# Designing an antibody against a hemerythrin-like protein

The target is a hemerythrin-like domain-containing protein from an unclassified Candidatus Epulonipiscium: MIKWQDSYKVGIDMVDEQHKVLFDIVIQTEHILNQYAYDKYDSIIELLQKLKEYTIFHFEQEEEIMIKANYNKFFEHKVLHTDFIEKLEELVGGVDIQTDDEVIKNILIFLIEWLTEHILKVDKNMAKKISDI

The starting binder is an antibody Fv: VH: QVQLQESGPGLVKPSETLSLTCSISGVSFFSNYFSWIRQSPGKGLEWIGYIFIPGRTKYNPSLKSRLTISVDTSKNQFSLKITSVTAADTAVYYCASEDFVYLTGFDYWGQGTPVTVSS VL: EIVLTQSPATLSVSPGGRASLSCRASQSVRNSFSWYQQKPGQAPRLVIYGGSNLATDISPRFSGSRSGTDFNLTISRMQSGDFAVYFCQQSLNRLNTFGQGTKLEIK

In silico complex, binder last:
Amino acid sequence: MIKWQDSYKVGIDMVDEQHKVLFDIVIQTEHILNQYAYDKYDSIIELLQKLKEYTIFHFEQEEEIMIKANYNKFFEHKVLHTDFIEKLEELVGGVDIQTDDEVIKNILIFLIEWLTEHILKVDKNMAKKISDI
Amino acid sequence: QVQLQESGPGLVKPSETLSLTCSISGVSFFSNYFSWIRQSPGKGLEWIGYIFIPGRTKYNPSLKSRLTISVDTSKNQFSLKITSVTAADTAVYYCASEDFVYLTGFDYWGQGTPVTVSS
Amino acid sequence: EIVLTQSPATLSVSPGGRASLSCRASQSVRNSFSWYQQKPGQAPRLVIYGGSNLATDISPRFSGSRSGTDFNLTISRMQSGDFAVYFCQQSLNRLNTFGQGTKLEIK
């Protein structure tokens, strides 16, 4: 069961708010996946497209914060963002063509694991370094 | 507590531009669709368009060529411009919000601001 | 454009009675469908969303239902605060349209 936790907060209000939106999209997608509605995949595809669009926006916002703060690991952080966007586009593109419950379940596992690790290791370090200014 | 509040001139001359602003508080600016909706005297409701995040808008196709919706996230405001107005644009204008993820319908509305297009 | 046709234009109901309002979509909108209440001089207020989900702080005397492209709003045990104009709304593909309204008045 996927849940947002306050321990995921990194200490930058805008970033924390946007992280919660990303989790809420994944949680809602899992909720719809567990329904026995024959038309659920149209809703799931829509939510995954929303996730892709919101992730691009969110990463742009984080990158602007890093640039303004002259964050010394900005380029390393941006590479992680770029690689994730490329993977996300591949996964969402595959769902648009053909999908079933197992495909969606595997995507949700990947998304949650990546987002949680990125937030707790990379974004928290960024936020800590920036707040010491 | 969520609050939406419209502001702008109540009288606009034909052929000029109508400009309105909606101030937002108590709801996450980054997790909602924000719409402009108008109600003509004696008529029903007409959706004008929405903004979701900077650069992401959708407009009523019948009005699209005359519309701009924009956002200032630092002020928690979003705005509407309608160019080349006519008497048909006379209405009460509402701003409203809808949860982006859960699609709750327009669960929060401003009080509405009357706009008259007249010489 | 998806046209929503509400009927009747006006419905008279005695206090304590039951009201049933209809809205027909010109094509399928699935469950991307909401109902709003509007009293004179006020903004619309959400009553039902997603076809049948009760909005926050709305009495369970309100109920929404769907049969194909036909949607109904039912209000049981009518109270004085329920007499208002009601609008249906669809949001398929995020292109919103509204019905013309049904005035619910005291009989």
């Amino acid at each position: 069961m996927i849940k947002w936790q306050d321990s995921y907060k990194v200490g930058i209000d805008m970033v924390d708010e946007q992280h919660k939106v990303l989790f809420d999209i994944v949680i809602q997608t899992e909720h719809i996946l567990n329904q026995y509605a024959y038309d659920k995949y149209d809703s799931i595809i829509e939510l995954l497209q929303k996730l892709k669009e919101y992730t691009i926006f969110h990463f742009e916002q984080e990158e602007e914060i890093m640039i303004k703060a002259n964050y010394n690991k900005f380029f390393e952080h941006k590479v992680l963002h770029t690689d994730f966007i490329e993977k996300l586009e591949e996964l969402v593109g595959g769902v648009d063509i053909q999908t079933d419950d197992e495909v969606i379940k595997n995507i949700l596992i990947f998304l949650i694991e990546w987002l949680t690790e990125h937030i707790l290791k990379v974004d928290k370090n960024m936020a800590k370094k920036i707040s010491d200014i | 507590q969520v609050q939406l509040q419209e502001s702008g001139p109540g009288l606009v001359k034909p052929s000029e531009t109508l400009s309105l602003t909606c101030s937002i508080s108590g709801v996450s600016f980054f997790s909602n669709y924000f719409s402009w909706i108008r109600q003509s005297p004696g008529k029903g409701l007409e959706w004008i368009g929405y903004i979701f995040i900077p650069g992401r808008t959708k407009y009523n196709p019948s009005l699209k060529s005359r519309l701009t919706i924009s956002v200032d996230t630092s002020k928690n405001q979003f705005s509407l411009k309608i160019t080349s107005v006519t008497a048909a644009d006379t209405a009460v204008y509402y701003c409203a919000s809808e949860d982006f993820v859960y699609l709750t319908g327009f669960d929060y509305w401003g009080q509405g601001t009357p706009v008259t297009v007249s010489s | 454009e998806i046209v929503l046709t509400q009927s009747p234009a006006t419905l008279s109901v005695s206090p304590g009675g039951r009201a049933s309002l209809s809205c027909r979509a010109s094509q399928s909108v699935r469950n991307s469908f909401s109902w709003y209440q509007q009293k004179p001089g006020q903004a619309p207020r959400l009553v039902i969303y997603g076809g049948s989900n009760l909005a926050t702080d709305i009495s369970p005397r309100f109920s929404g239902s769907r049969s194909g492209t036909d949607f109904n709003l039912t209000i049981s045990r009518m109270q004085s605060g329920d007499f208002a104009v009601y609008f249906c709304q669809q949001s398929l593909n995020r292109l919103n349209t509204f019905g013309q309204g049904t005035k619910l008045e005291i009989k």

The site is largely helical, with hydrophobic side chains lying among charged and polar ones. The heavy-chain CDR loops reach a surface that includes Glu17, Val21, Tyr54 and Phe57, while the light chain meets Asp42. Binder residues carry H: or L: for the heavy or light chain, and unprefixed residues belong to the target. Numbering is sequential along each chain.

All structures and binding effects here are computed, not measured. Each design is made from, and compared with, the best so far, called the baseline.

## 1. H:S28N/H:I53M/H:V101Y

The predicted affinity conferred by these edits falls far below the baseline's. Originally, H:Ser28 hydrogen-bonds to Glu17, H:Ile53 rests against Phe57, and H:Val101 sits against Asp24, Ile25 and Gln28. The variant has no reliable pose. Tyrosine may be too bulky for valine's place, but any of the edits could be responsible.

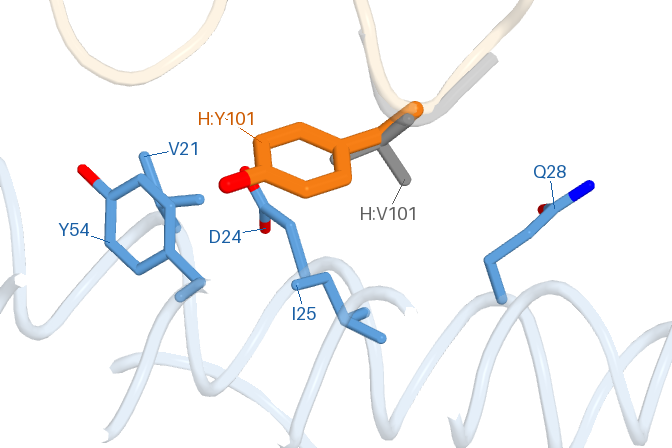
H:V101Y, laid onto the earlier pose, near Asp24, Ile25 and Gln28, with the old side chain gray, the new one orange and target residues blue. Dashes in these pictures mark polar contacts in a single prediction; the discussion ignores those that don't recur across predictions.

## 2. H:F30G/H:S31A/H:T57A

These substitutions reduce predicted affinity. H:Phe30 lies against Met14, Gln18 and Phe57, and its backbone hydrogen-bonds to Tyr54; glycine only grazes Tyr54. H:Ala31 loses serine's faint touch on Val21, and H:57 makes no lasting contact either way. Losing the ring is the likeliest cause, though it is not tested alone.

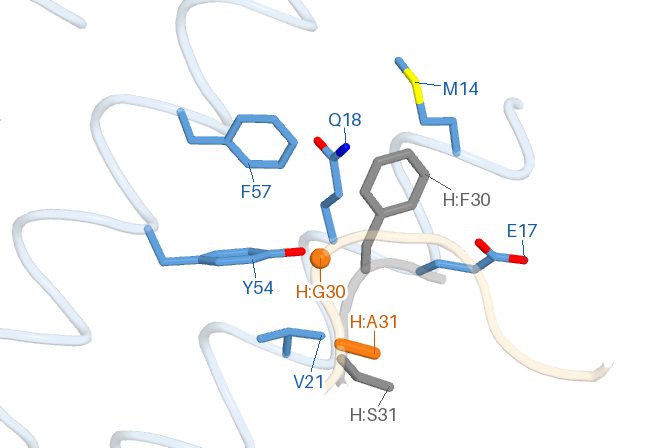
H:F30G/H:S31A with Met14, Gln18, Val21, Tyr54 and Phe57.

## 3. H:F30L/H:Y33W

Here's the takeaway for this pair: modelled binding deteriorates. H:Leu30 keeps the backbone bond to Tyr54 but trades phenylalanine's packing partners for Glu17. H:Trp33 presses on Lys50, which tyrosine only brushes.

The pose shifts, adding contacts that include a salt bridge from H:Arg56 to Glu60, but breaking the H:Phe100 backbone bond to Lys50 and the L:Arg30 bridge to Asp42. Hydrophobicity alone may not be enough at H:30.

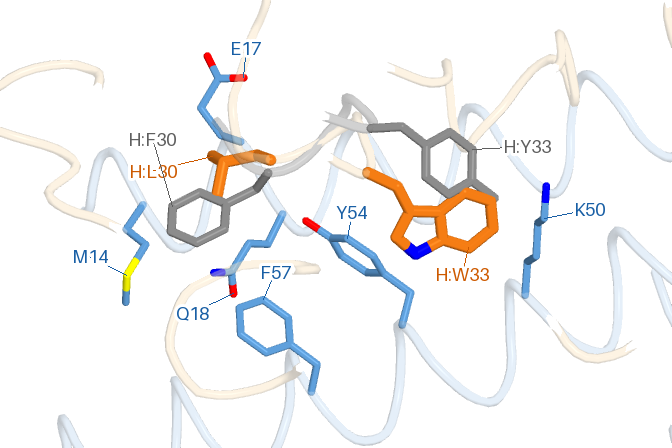
H:F30L/H:Y33W with Met14, Glu17, Gln18, Lys50 and Phe57.

## 4. H:Y102L

Swapped into the baseline, this edit severely impairs predicted binding. H:Tyr102 packs against Gln28, and with leucine the complex cannot be placed with confidence. The edit stands alone, so this position matters. A flat ring may cover the glutamine, or support CDR-H3, in a way a branched chain cannot.

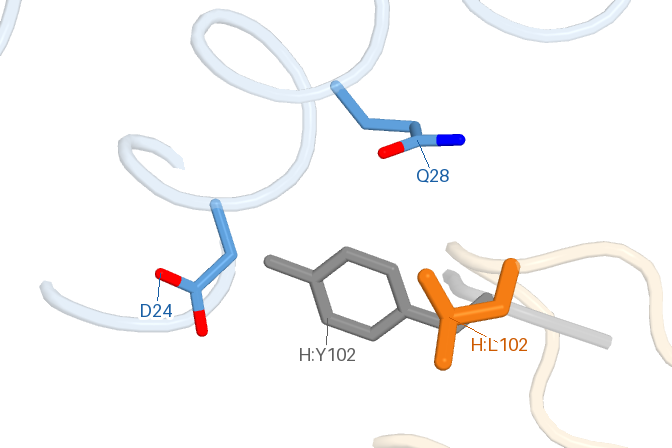
H:Y102L beside Asp24 and Gln28.

## 5. H:Y102L/L:R30N

The computed outcome for target engagement is a large loss, with no dependable pose. Besides removing the ring from Gln28, this design replaces L:Arg30, the salt-bridge partner of Asp42, with neutral asparagine. H:Y102L is already very costly alone, so we cannot judge the light-chain edit.

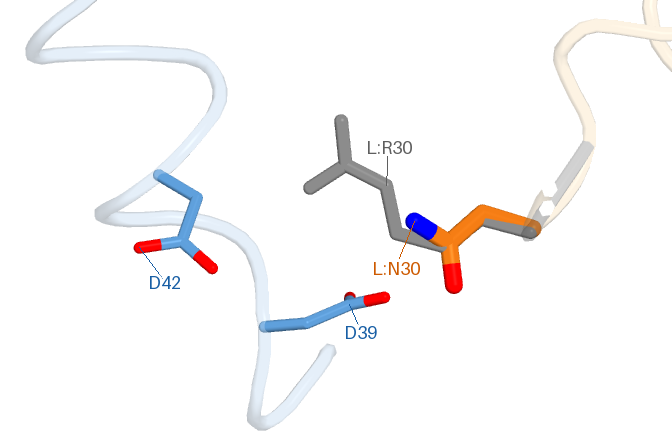
L:R30N, laid onto the earlier pose, near Asp39 and Asp42.

## 6. H:S28T/H:Y33L/H:Y102L

This variant shows greatly reduced binding in the model, and its placement is uncertain. Threonine retains the hydroxyl group that H:Ser28 offers Glu17, while H:Leu33 replaces a ring that scarcely reaches Lys50. Neither compensates for H:Y102L.

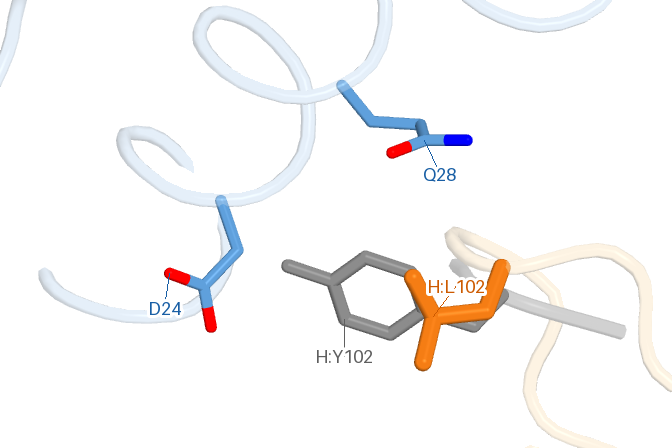
H:Y102L with Asp24 and Gln28.

## 7. H:S28V

The predicted affinity conferred by H:S28V roughly equals the baseline's. Valine has no hydroxyl and loses serine's hold on Glu17; the H:Phe30 backbone bond to Tyr54 also disappears. The serine's hydrogen bond therefore seems dispensable, perhaps because water competes for it. The starting design remains the baseline.

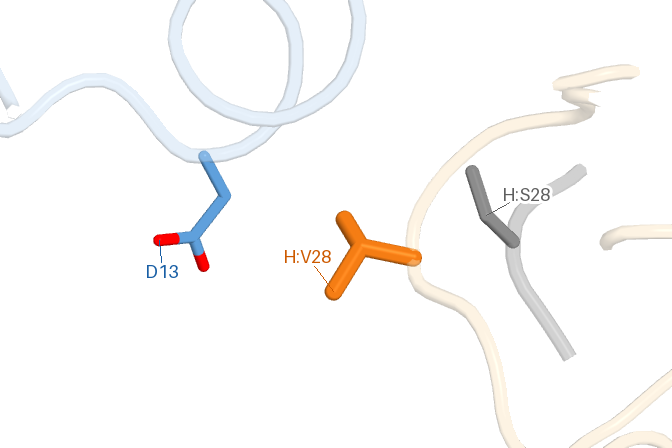
H:S28V near Asp13, with the old binder laid onto the new pose.

## 8. H:P54L/H:Y102N/L:R30H

These substitutions sharply reduce predicted affinity. They alter the proline against Phe57, the tyrosine against Gln28 and the arginine paired with Asp42, and no convincing pose emerges. The result fits a need for a ring at H:102, although mostly uncharged histidine is also a poor stand-in for arginine.

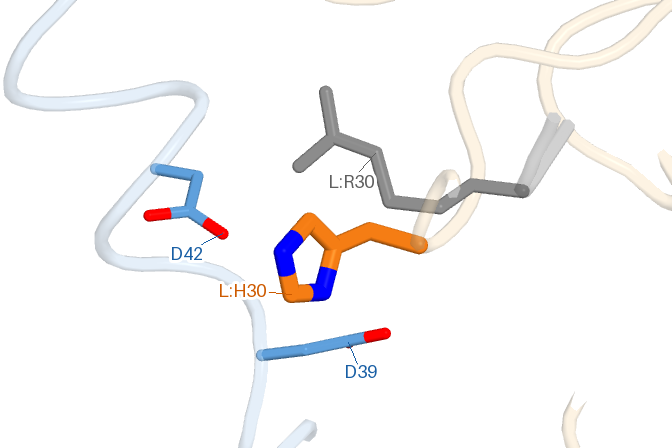
L:R30H near Asp39 and Asp42.

## 9. H:R56K

The takeaway for H:R56K is that predicted binding improves. Arginine packs against Glu53 and forms a salt bridge with it, whereas lysine keeps the positive charge but makes only glancing contact. The contacts do not explain the gain. This design becomes the baseline.

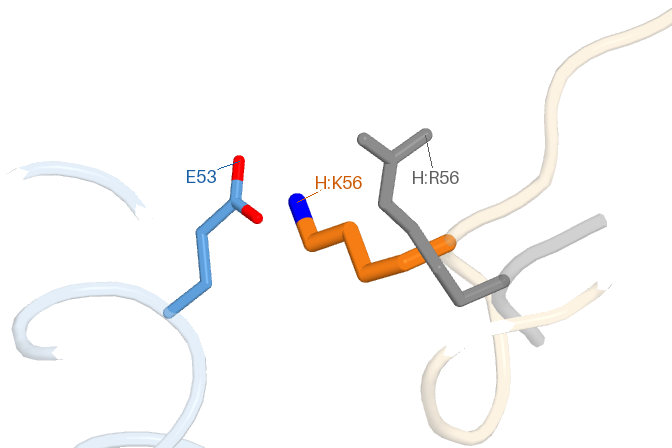
H:R56K beside Glu53.

## 10. H:S28G/H:F52Y

Introduced into the baseline, these edits greatly boost modelled binding. H:Ser28 by now has no stable contact, and glycine just grazes Glu17. H:Tyr52 touches Tyr54 more lightly than phenylalanine does, and H:Phe100 leaves Ile25.

However, the backbones of H:Phe29, H:Phe30 and H:Ser31 all gain hydrogen bonds to Glu17. Glycine's flexibility may let CDR-H1 wrap around the carboxylate, though the pairing prevents us from crediting either edit. Both are carried forward.

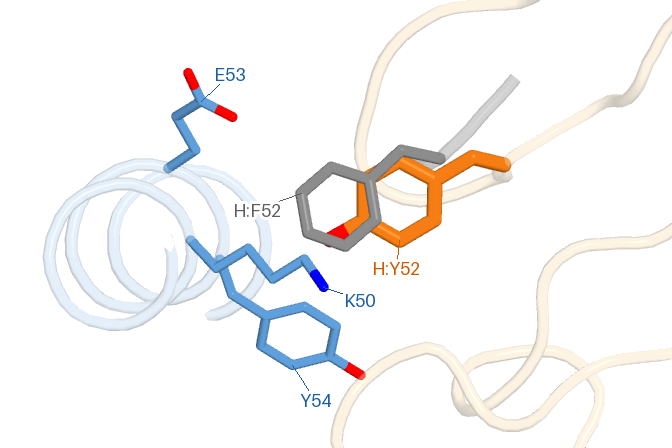
H:F52Y with Lys50, Glu53 and Tyr54.

## 11. H:I53L

The predicted outcome for target engagement is essentially no change. In this baseline H:Ile53 hardly reaches Phe57, and the same holds for its isomer leucine. Moving a branch point at such a loose contact plausibly matters little. The edit is not kept.

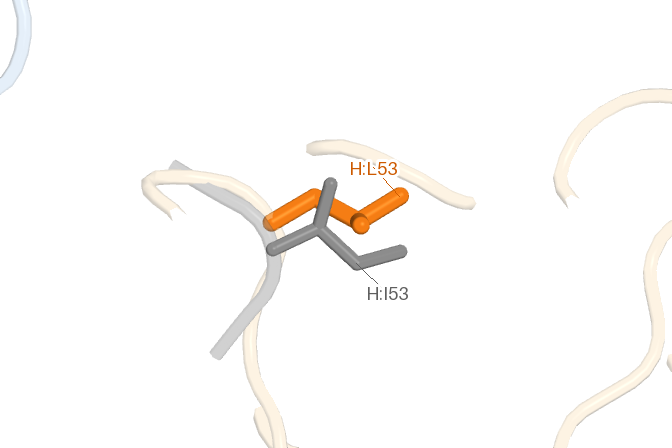
H:I53L, with no target residue close enough to be drawn.

## 12. H:F30L/H:S31T/H:V101I

This variant shows much weaker predicted binding. H:Leu30 packs only against Glu17, giving up Met14, Gln18 and Phe57. H:Thr31 meets Val21 instead of hydrogen-bonding to Glu17, while H:Ile101 keeps valine's partners.

The backbone bonds from CDR-H1 to Glu17 vanish, as does a hydrogen bond from H:Tyr102 to Asp24. New packing on Lys50 and Ile25 does not compensate. Disruption of CDR-H1 is the likely explanation.

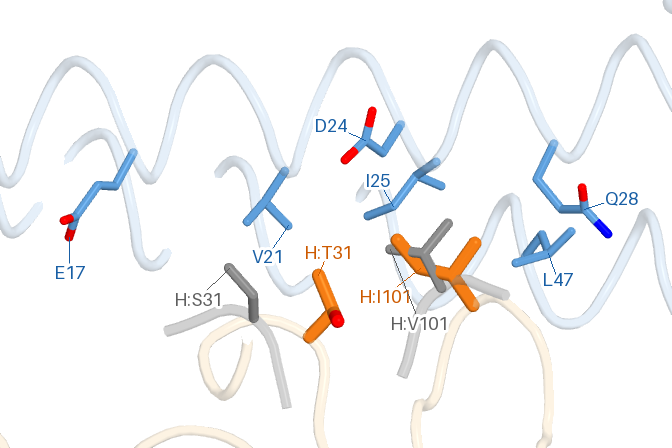
H:V101I/H:S31T with Glu17, Val21, Asp24, Ile25 and Gln28.

## 13. H:P54R/H:V101S/H:Y102F

The expected affinity conferred by these edits trails the baseline's. H:Arg54 keeps proline's contact with Phe57 and loses Tyr54, but hydrogen-bonds to Gln61 and forms a salt bridge with Glu64. H:Ser101 bonds to the Val21 backbone yet abandons Ile25 and Gln28. H:Phe102 still lies against Asp24 and Gln28, without the hydrogen bond to Asp24.

The light chain gains bridges to Glu46 and Asp39. These new polar contacts apparently fail to repay what is lost, perhaps because burying charges means stripping away water.

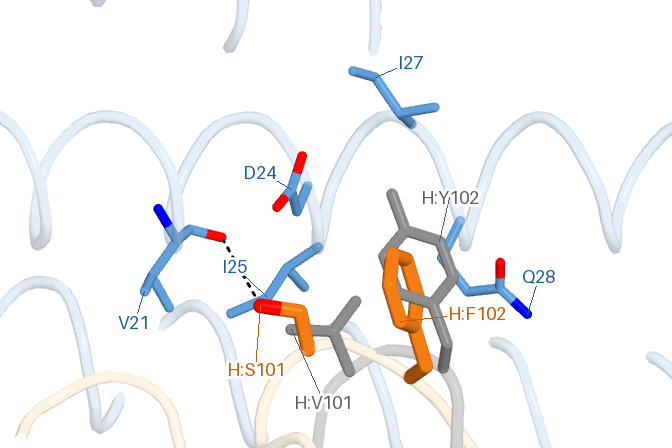
H:V101S/H:Y102F with Val21, Asp24, Ile25 and Gln28.

## 14. H:Y33G/H:P54S/H:F100M

These substitutions drastically reduce predicted affinity, leaving no trustworthy pose. In the baseline, H:Phe100 contacts Val21, Lys50 and Tyr54, H:Pro54 meets Tyr54 and Phe57, and H:Tyr33 skims Lys50. Removing two aromatic rings and a proline may cost both packing and loop rigidity, but the effects cannot be separated.

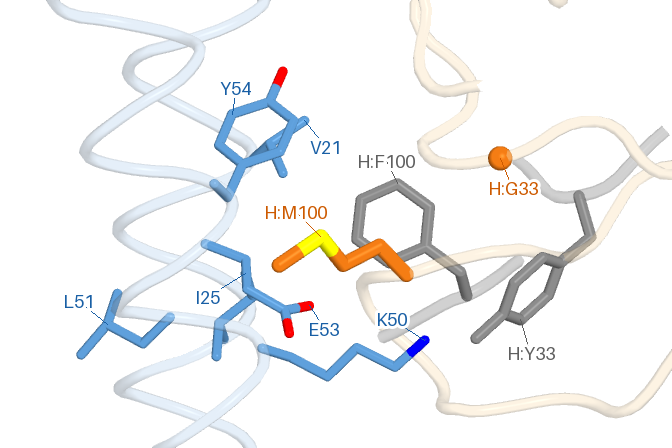
H:F100M/H:Y33G with Val21, Lys50 and Tyr54.

## 15. H:I53L/H:P54A/L:S32R

Here the takeaway is that computed binding improves. H:Leu53 now packs against Glu53, Tyr54 and Phe57, while H:Ala54 retains only Phe57. L:Arg32 replaces a serine with no lasting contact and forms a salt bridge with Glu46, as L:Arg30 now does too. H:Phe100 leaves Val21, and H:Tyr102 loses its hydrogen bond to Asp24.

H:I53L alone is about neutral, so the gain probably involves the added charge, or alanine letting leucine settle closer. All three edits are kept.

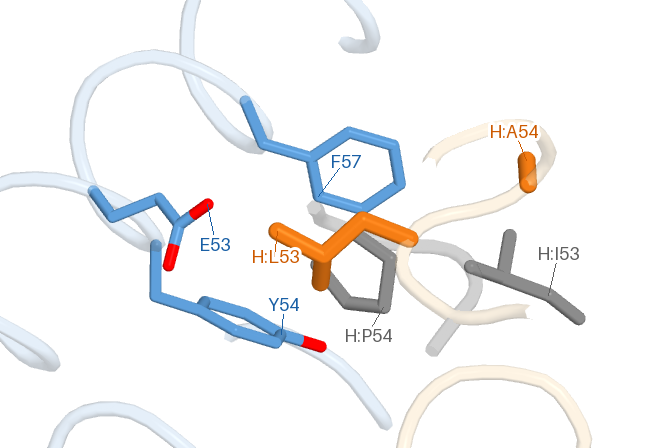
H:I53L/H:P54A with Glu53, Tyr54 and Phe57.

## What the target wants

The best design overall carries H:S28G/H:F52Y/H:I53L/H:P54A/H:R56K/L:S32R. It has a confidently modelled interface and is predicted to bind far better than the start.

Its sequence is: VH: QVQLQESGPGLVKPSETLSLTCSISGVGFFSNYFSWIRQSPGKGLEWIGYIYLAGKTKYNPSLKSRLTISVDTSKNQFSLKITSVTAADTAVYYCASEDFVYLTGFDYWGQGTPVTVSS VL: EIVLTQSPATLSVSPGGRASLSCRASQSVRNRFSWYQQKPGQAPRLVIYGGSNLATDISPRFSGSRSGTDFNLTISRMQSGDFAVYFCQQSLNRLNTFGQGTKLEIK

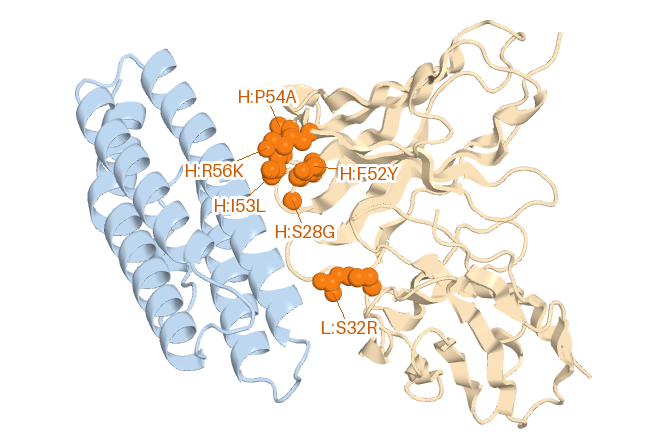
The final complex, with the target pale blue, the binder pale orange and side chains that differ from the start as orange spheres.

In CDR-H1, the predictions favor phenylalanine at H:30 against Met14, Gln18 and Phe57. They also favor a loop with H:Gly28 and H:Ser31 that offers backbone hydrogen bonds to Glu17.

In CDR-H2, the preferred combination places H:Leu53 and the small H:Ala54 against Phe57. In the final model, H:Tyr52 hydrogen-bonds to Glu53 and H:Lys56 forms a salt bridge with it. Positive charge also suits Glu46, which pairs with L:Arg30 and L:Arg32.

In CDR-H3, the predictions favor aromatic H:Phe100 against Lys50 and Tyr54, compact H:Val101 against Asp24, Ile25 and Gln28, and aromatic H:Tyr102 against Asp24 and Gln28.

The clearest edit to avoid is leucine at H:102. Designs replacing H:Phe30, H:Phe100 or H:Val101 also fare worse, though always with other edits present. The predictions do not favor trading this packing for extra polar contacts.